Client: How does a binder grip a site where acidic side chains and exposed loop backbone lie beside greasy and aromatic groups? That is the problem posed by this patch of eL22, a protein of the eukaryotic large ribosomal subunit.

The target sequence is MRDVQRTERRQQVEERKMQPKTGKKKKPALKFTVDCTHPVEDGIMDSCNFEQFLQERIKVNGKAGNLGGAVTIERNKSKITVTSEVPFSKRYLKYLTKKYLKKNNLRDWLRVVANSKESYELRYFQINQDEEEEEDED

The starting nanobody is EVQLLESGGGEVQPGGSLRLSCAASGFTVSSNFMHWYRQAPGKQREWVSTINPFGITWYAESVKGRFTISRDNAKNTLYLQMSSLRAEDTAVYYCARFILLGGPQRVWGQGTLVTVKP

Consultant: Every structure and binding effect here is a computed prediction, with no measurement behind it. Residues are numbered sequentially along each chain, not by an antibody scheme. Each variant is built on, and compared with, the best design so far, the incumbent.

Client: Does F98L, in CDR3, reduce the binder's affinity?

Consultant: Yes, it is predicted to. The binder's Phe98 rests against the target's Asp42, Ile44, Trp109 and Tyr124, while the leucine variant has no reliable placement. Leucine is still hydrophobic, but probably spans this patch less well. The start remains the incumbent.

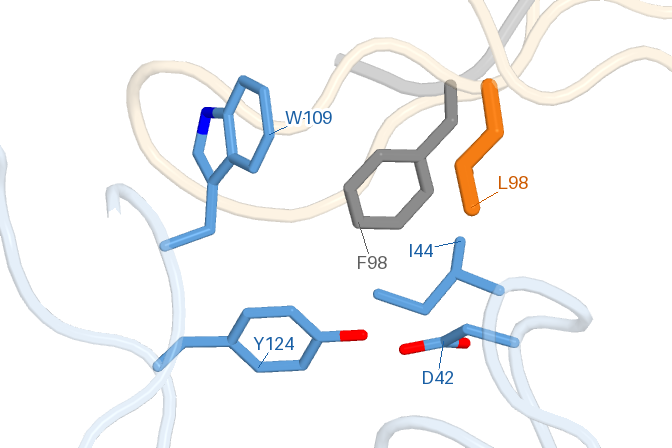
F98L is shown with the old side chain gray, the new one orange, and target Asp42, Ile44, Trp109 and Tyr124 blue. Each close-up shows one of several predicted models, with close polar atoms joined by dashes; the discussion ignores those that don't recur across predictions.

Client: How's binding affected by P53M, in CDR2?

Consultant: Positively, by a large predicted margin, so this becomes the incumbent. The binder's Pro53 only grazes target Asn105, and methionine merely brushes that residue and target Trp109. Such light contacts don't explain the gain. Removing proline's backbone constraint may suit the loop as it stands.

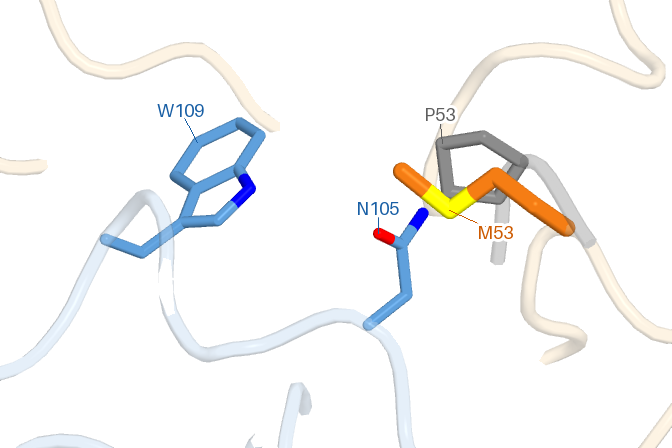
P53M is shown beside target Asn105 and Trp109.

Client: Does the F98K variant bind less or more avidly than the incumbent?

Consultant: Far less avidly, by prediction. Phenylalanine's contacts with target Asp42, Ile44, Trp109 and Tyr124 give way to an uncertain binding mode. Lysine could in principle pair with the aspartate, but burying its charge among the other three is probably costly.

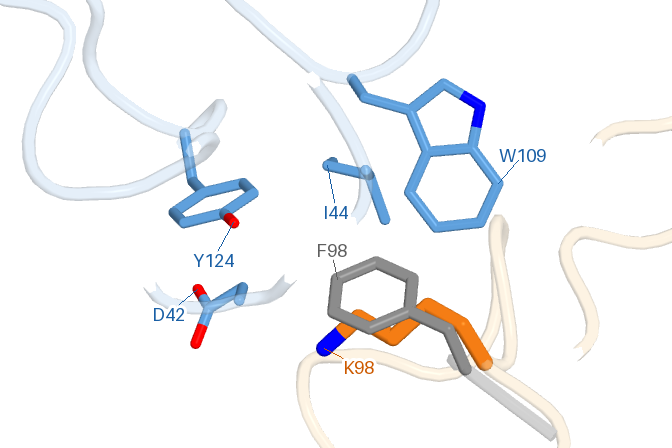
F98K is laid onto the earlier design's pose, with target Asp42, Ile44, Trp109 and Tyr124.

Client: Evaluate F33M in CDR1, together with M53N, against the incumbent.

Consultant: The pair is expected to underperform badly. The binder's Phe33 lies against target Ile44, Leu106 and Trp109, while its Met53 touches the target only lightly. With both replaced, no dependable complex emerges. Losing the ring is a plausible cause, but the two swaps can't be separated.

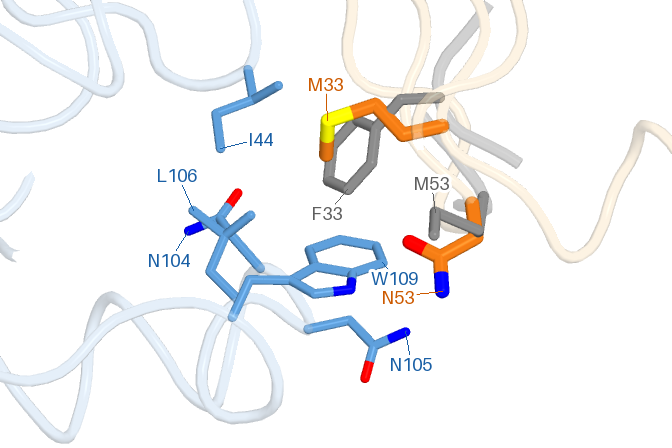
F33M and M53N are shown with target Ile44, Asn104, Asn105, Leu106 and Trp109.

Client: Say whether F33Y, with R106K in CDR3, raises binding.

Consultant: It does in the prediction, and both swaps join Met53 in the incumbent. The binder's Tyr33 keeps the ring's contacts with target Ile44, Leu106 and Trp109, and adds a hydrogen bond to the backbone of target Asn104. The binder's Lys106 keeps arginine's hydrogen bond to the backbone of target Asp42, but gives up the packing and salt bridge there. Binder Trp47, Thr50 and Trp58 also lose their packing against target Gly43. The new hydroxyl may outweigh these losses, though neither swap can be credited alone.

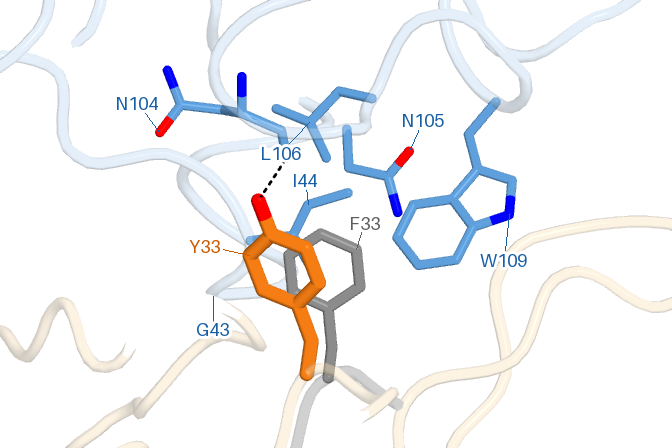
F33Y is shown among target Ile44, Asn104, Leu106 and Trp109.

Client: Does a variant with F54G and W58L, both in CDR2, gain or lose affinity?

Consultant: It loses a great deal of predicted affinity. The binder's Phe54 leans on target Asn104 and Asn105, and its Trp58 covers target Ile44, Met45 and Asp46. Without those two rings, the nanobody can't be placed with any certainty. Lost packing surface is a likely reason, at either position or both.

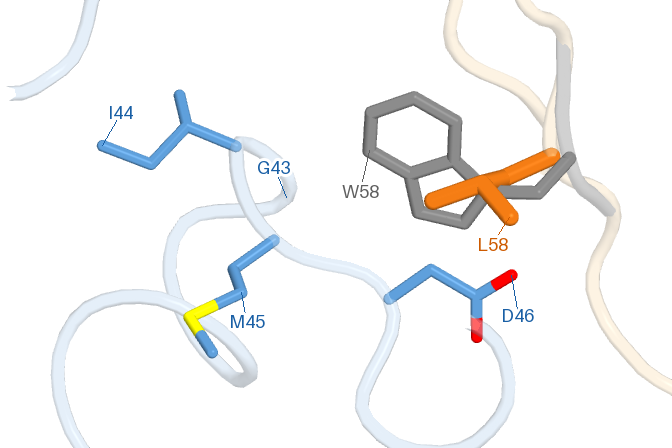
W58L is overlaid on the earlier design's pose, near target Gly43, Ile44, Met45 and Asp46.

Client: Does M53P with W58L reduce affinity?

Consultant: Yes, computed affinity falls steeply. In the incumbent, Met53 now sits against target Asn105, and Trp58 lies along target Ile44, Met45 and Asp46. The variant finds no convincing fit. W58L is common to this pair and the previous one, which casts suspicion on it without isolating it.

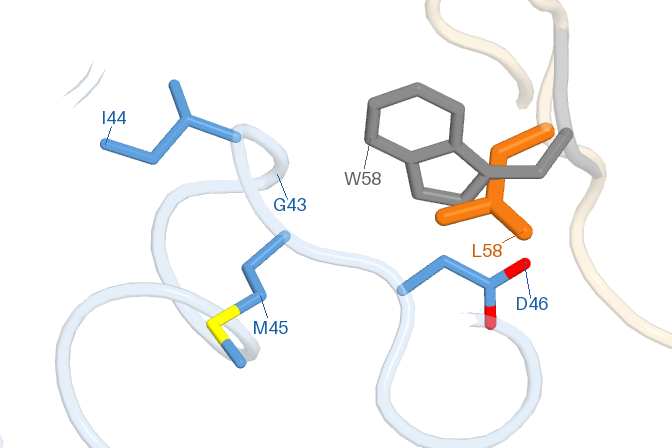
W58L is set on the earlier design's pose, beside target Gly43, Ile44, Met45 and Asp46.

Client: How's binding affected by M53P with F54G?

Consultant: Positively, the predictions say. The restored Pro53 only skims target Asn105, and Gly54 makes no lasting contact where phenylalanine meets target Asn104 and Asn105. Reduced contact doesn't explain an improvement. Glycine allows unusual backbone angles and may ease a turn next to proline, so the best residue at binder position 53 could depend on its neighbour. The new incumbent differs from the start by F33Y, F54G and R106K.

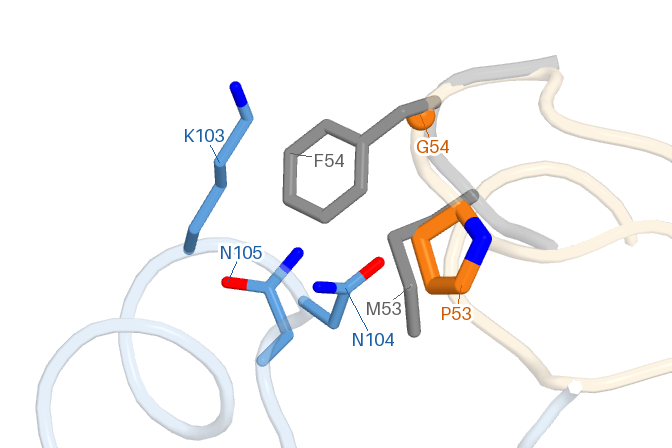
M53P and F54G are shown with target Lys103, Asn104 and Asn105.

Client: With W58R and the CDR3 swap L100I, is binding less or more avid?

Consultant: Much less avid, as modelled. The binder's Trp58 normally covers target Ile44 through Asp46, and its Leu100 nestles against target Trp109 and Tyr124. The variant has no settled position. Arginine brings charge and isoleucine branches closer to the backbone, so either might disturb the packing.

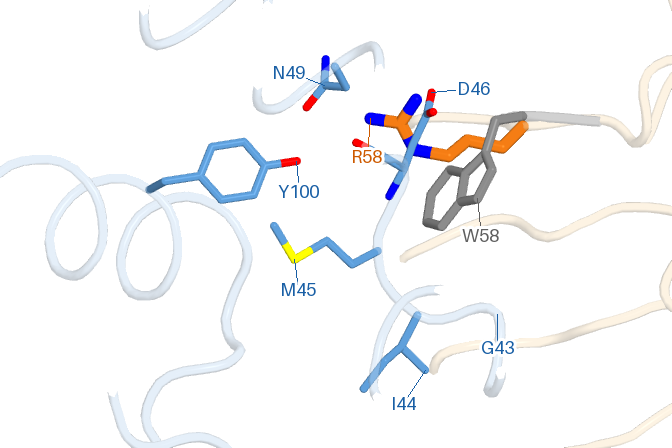
W58R is laid onto the earlier design's pose, with target Ile44, Met45, Asp46, Asn49 and Tyr100.

Client: How do Y33I and F98I together compare with the incumbent?

Consultant: They are predicted to fall far short. The binder's Ile33 retains only target Ile44, losing Leu106, Trp109 and the hydrogen bond to Asn104. Its Ile98 keeps target Ile44 and Trp109 and picks up Asp42, but loses Tyr124. Elsewhere, binder Pro53 settles against target Asn105, while binder Thr50 loses its hydrogen bond to target Gly43. Isoleucine's greasiness apparently can't replace the reach of both rings at once.

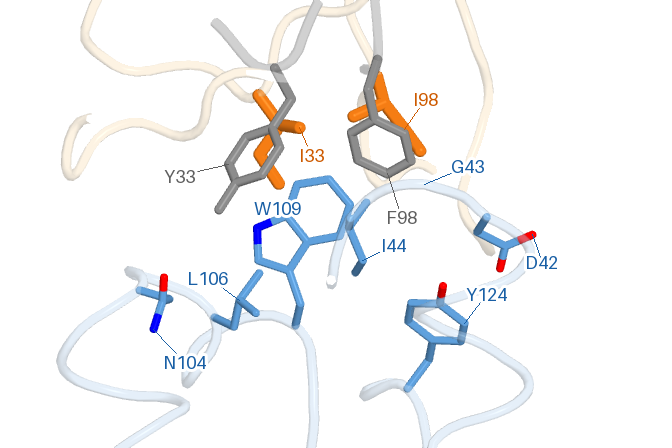
Y33I and F98I are shown with target Asp42, Ile44, Asn104, Leu106, Trp109 and Tyr124.

Client: Say whether W58K raises binding.

Consultant: It doesn't; it lowers predicted binding sharply. Tryptophan's contacts with target Ile44, Met45 and Asp46 are replaced by no trustworthy arrangement, and here a single swap is responsible. A positive charge near target Asp46 looks attractive, but a thin, flexible lysine probably can't cover the loop as a flat indole does.

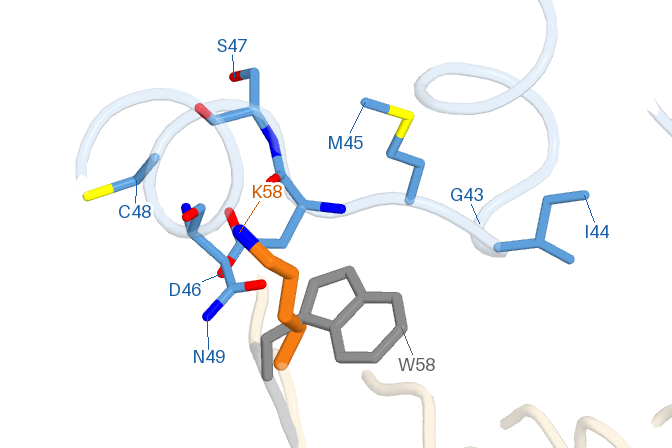
W58K is overlaid on the earlier design's pose, along target Gly43 through Asn49.

Client: Tell me whether P104H, in CDR3, gains or loses affinity.

Consultant: It is expected to lose heavily. The binder's Pro104 tucks against target Asp42 and Tyr124, whereas histidine leaves the complex ill-defined. The larger, polar ring may crowd that spot, or CDR3 may depend on proline's stiffness.

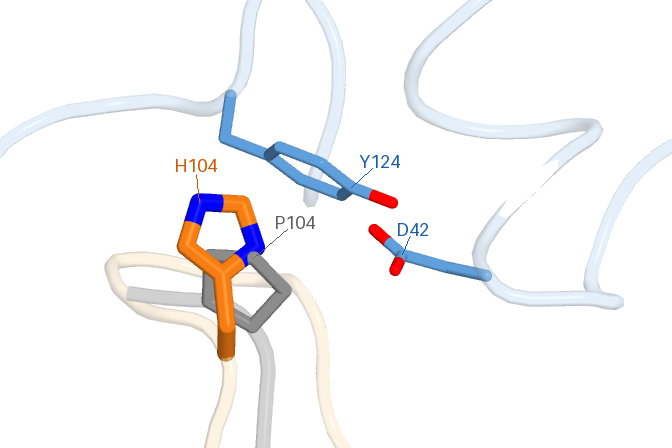
P104H is set on the earlier design's pose, with target Asp42 and Tyr124.

Client: Does T50Y in CDR2, combined with F98M, reduce affinity?

Consultant: No, predicted affinity stays about the same, so the incumbent stands. The binder's Tyr50 loses threonine's hydrogen bond to the backbone of target Gly43, but lies against both Gly43 and Ile44. Its Met98 keeps target Ile44, Trp109 and Tyr124 and adds Asp42.

The surroundings shift too. Binder Tyr33 leaves target Ile44 and Leu106 and moves its hydrogen bond from the backbone of Asn104 to that of Asn105. Binder Asn52 and Trp58 gain hydrogen bonds to the backbones of target Asn104 and Ile44, respectively. A long, uncharged methionine seems able to stand in for Phe98, at least alongside Tyr50.

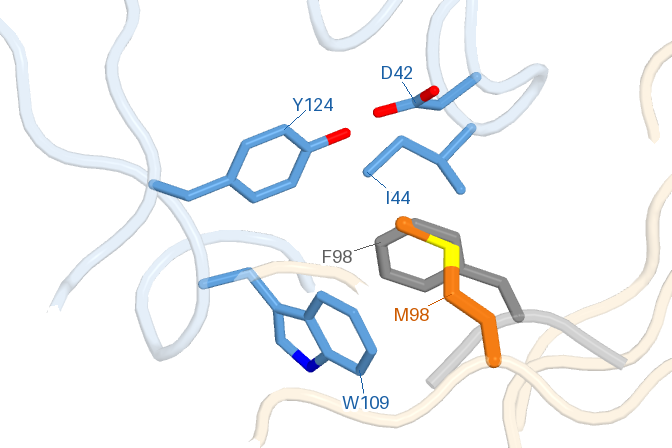
F98M is shown with target Asp42, Ile44, Trp109 and Tyr124.

Client: How's binding affected by W58R alone?

Consultant: Very negatively, in the prediction. With the indole gone from target Ile44, Met45 and Asp46, no clear binding mode remains, so this swap is damaging even without L100I. Arginine has a flat end group, but it is charged and probably a poor substitute for a broad nonpolar face.

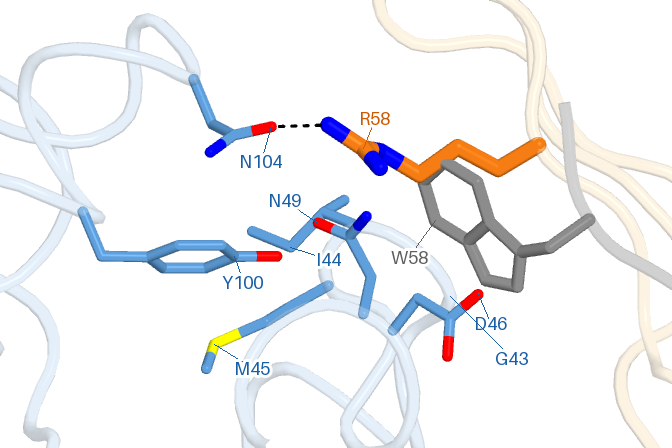
W58R is shown near target Ile44, Met45, Asp46, Asn49, Tyr100 and Asn104.

Client: Does a variant with H35L in CDR1 and W58K bind less or more avidly?

Consultant: Far less avidly, as computed. In the incumbent, His35 touches target Gly43 and Trp58 covers the next three target residues. The variant's placement is unresolved. Since W58K causes a large loss by itself, this says little about H35L.

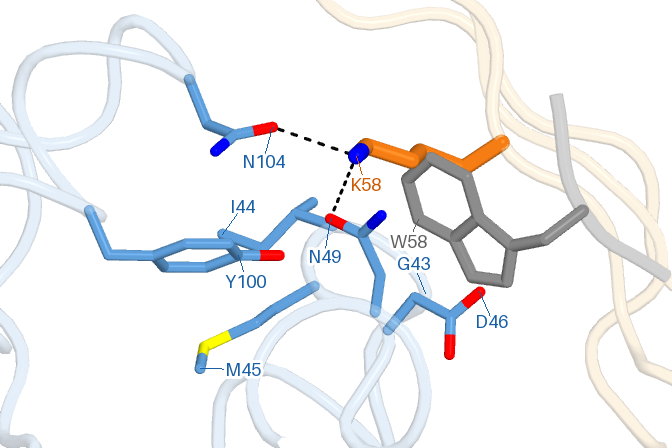
W58K is shown near target Gly43, Ile44, Met45, Asp46 and Asn49.

Client: Evaluate W58M against the incumbent.

Consultant: It is predicted to underperform by a wide margin. Tryptophan's packing along target Ile44, Met45 and Asp46 again gives way to an uncertain fit. Methionine is hydrophobic and neutral, so charge can't be the whole trouble at this position. The indole's size and shape probably matter.

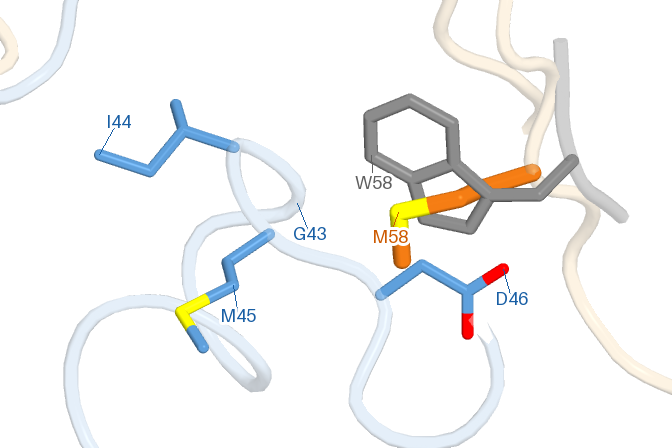
W58M is shown with target Gly43, Ile44, Met45 and Asp46.

Client: Which design ranks best overall?

Consultant: The one carrying F33Y, F54G and R106K, with proline at position 53 as in the start. It is predicted to bind far better than the starting nanobody, and its modelled interface is well defined.

Its sequence is EVQLLESGGGEVQPGGSLRLSCAASGFTVSSNYMHWYRQAPGKQREWVSTINPGGITWYAESVKGRFTISRDNAKNTLYLQMSSLRAEDTAVYYCARFILLGGPQKVWGQGTLVTVKP

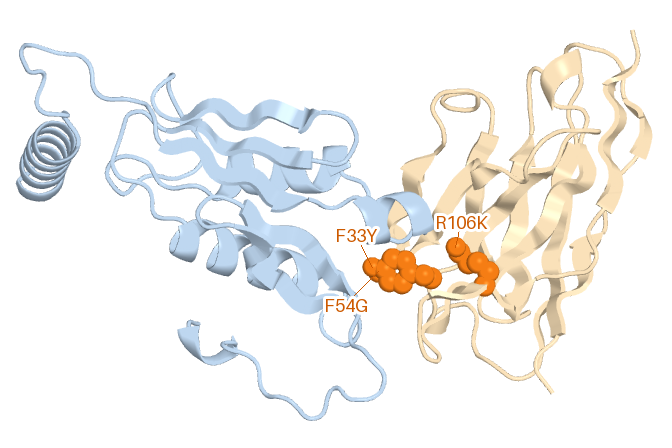
The whole final complex is shown with the target pale blue, the binder pale orange, and side chains that differ from the start as orange spheres.

Client: So what does this target want from a binder?

Consultant: The predictions favor broad, uncharged side chains around target Ile44 and Trp109. The clearest preference is for binder Trp58, across target Ile44, Met45 and Asp46. At binder position 33 they favor an aromatic ring, with tyrosine also reaching the target's backbone. Position 98 suits a hydrophobic side chain that extends to target Tyr124: phenylalanine, or possibly methionine when paired with Tyr50. Binder Pro104 is worth keeping, and Leu100 adds to the same patch.

Around that core, binder His35, Thr50 and the framework's Trp47 meet target Gly43, and Lys106 hydrogen-bonds to the backbone of target Asp42 without a salt bridge. Binder positions 53 and 54 are best chosen together, with proline followed by glycine ranking highest.

The predictions argue against lysine, arginine or methionine at 58, leucine or lysine at 98, and histidine at 104. Although the site carries acidic residues, every variant that trades an aromatic ring for a positive charge is predicted to bind far worse.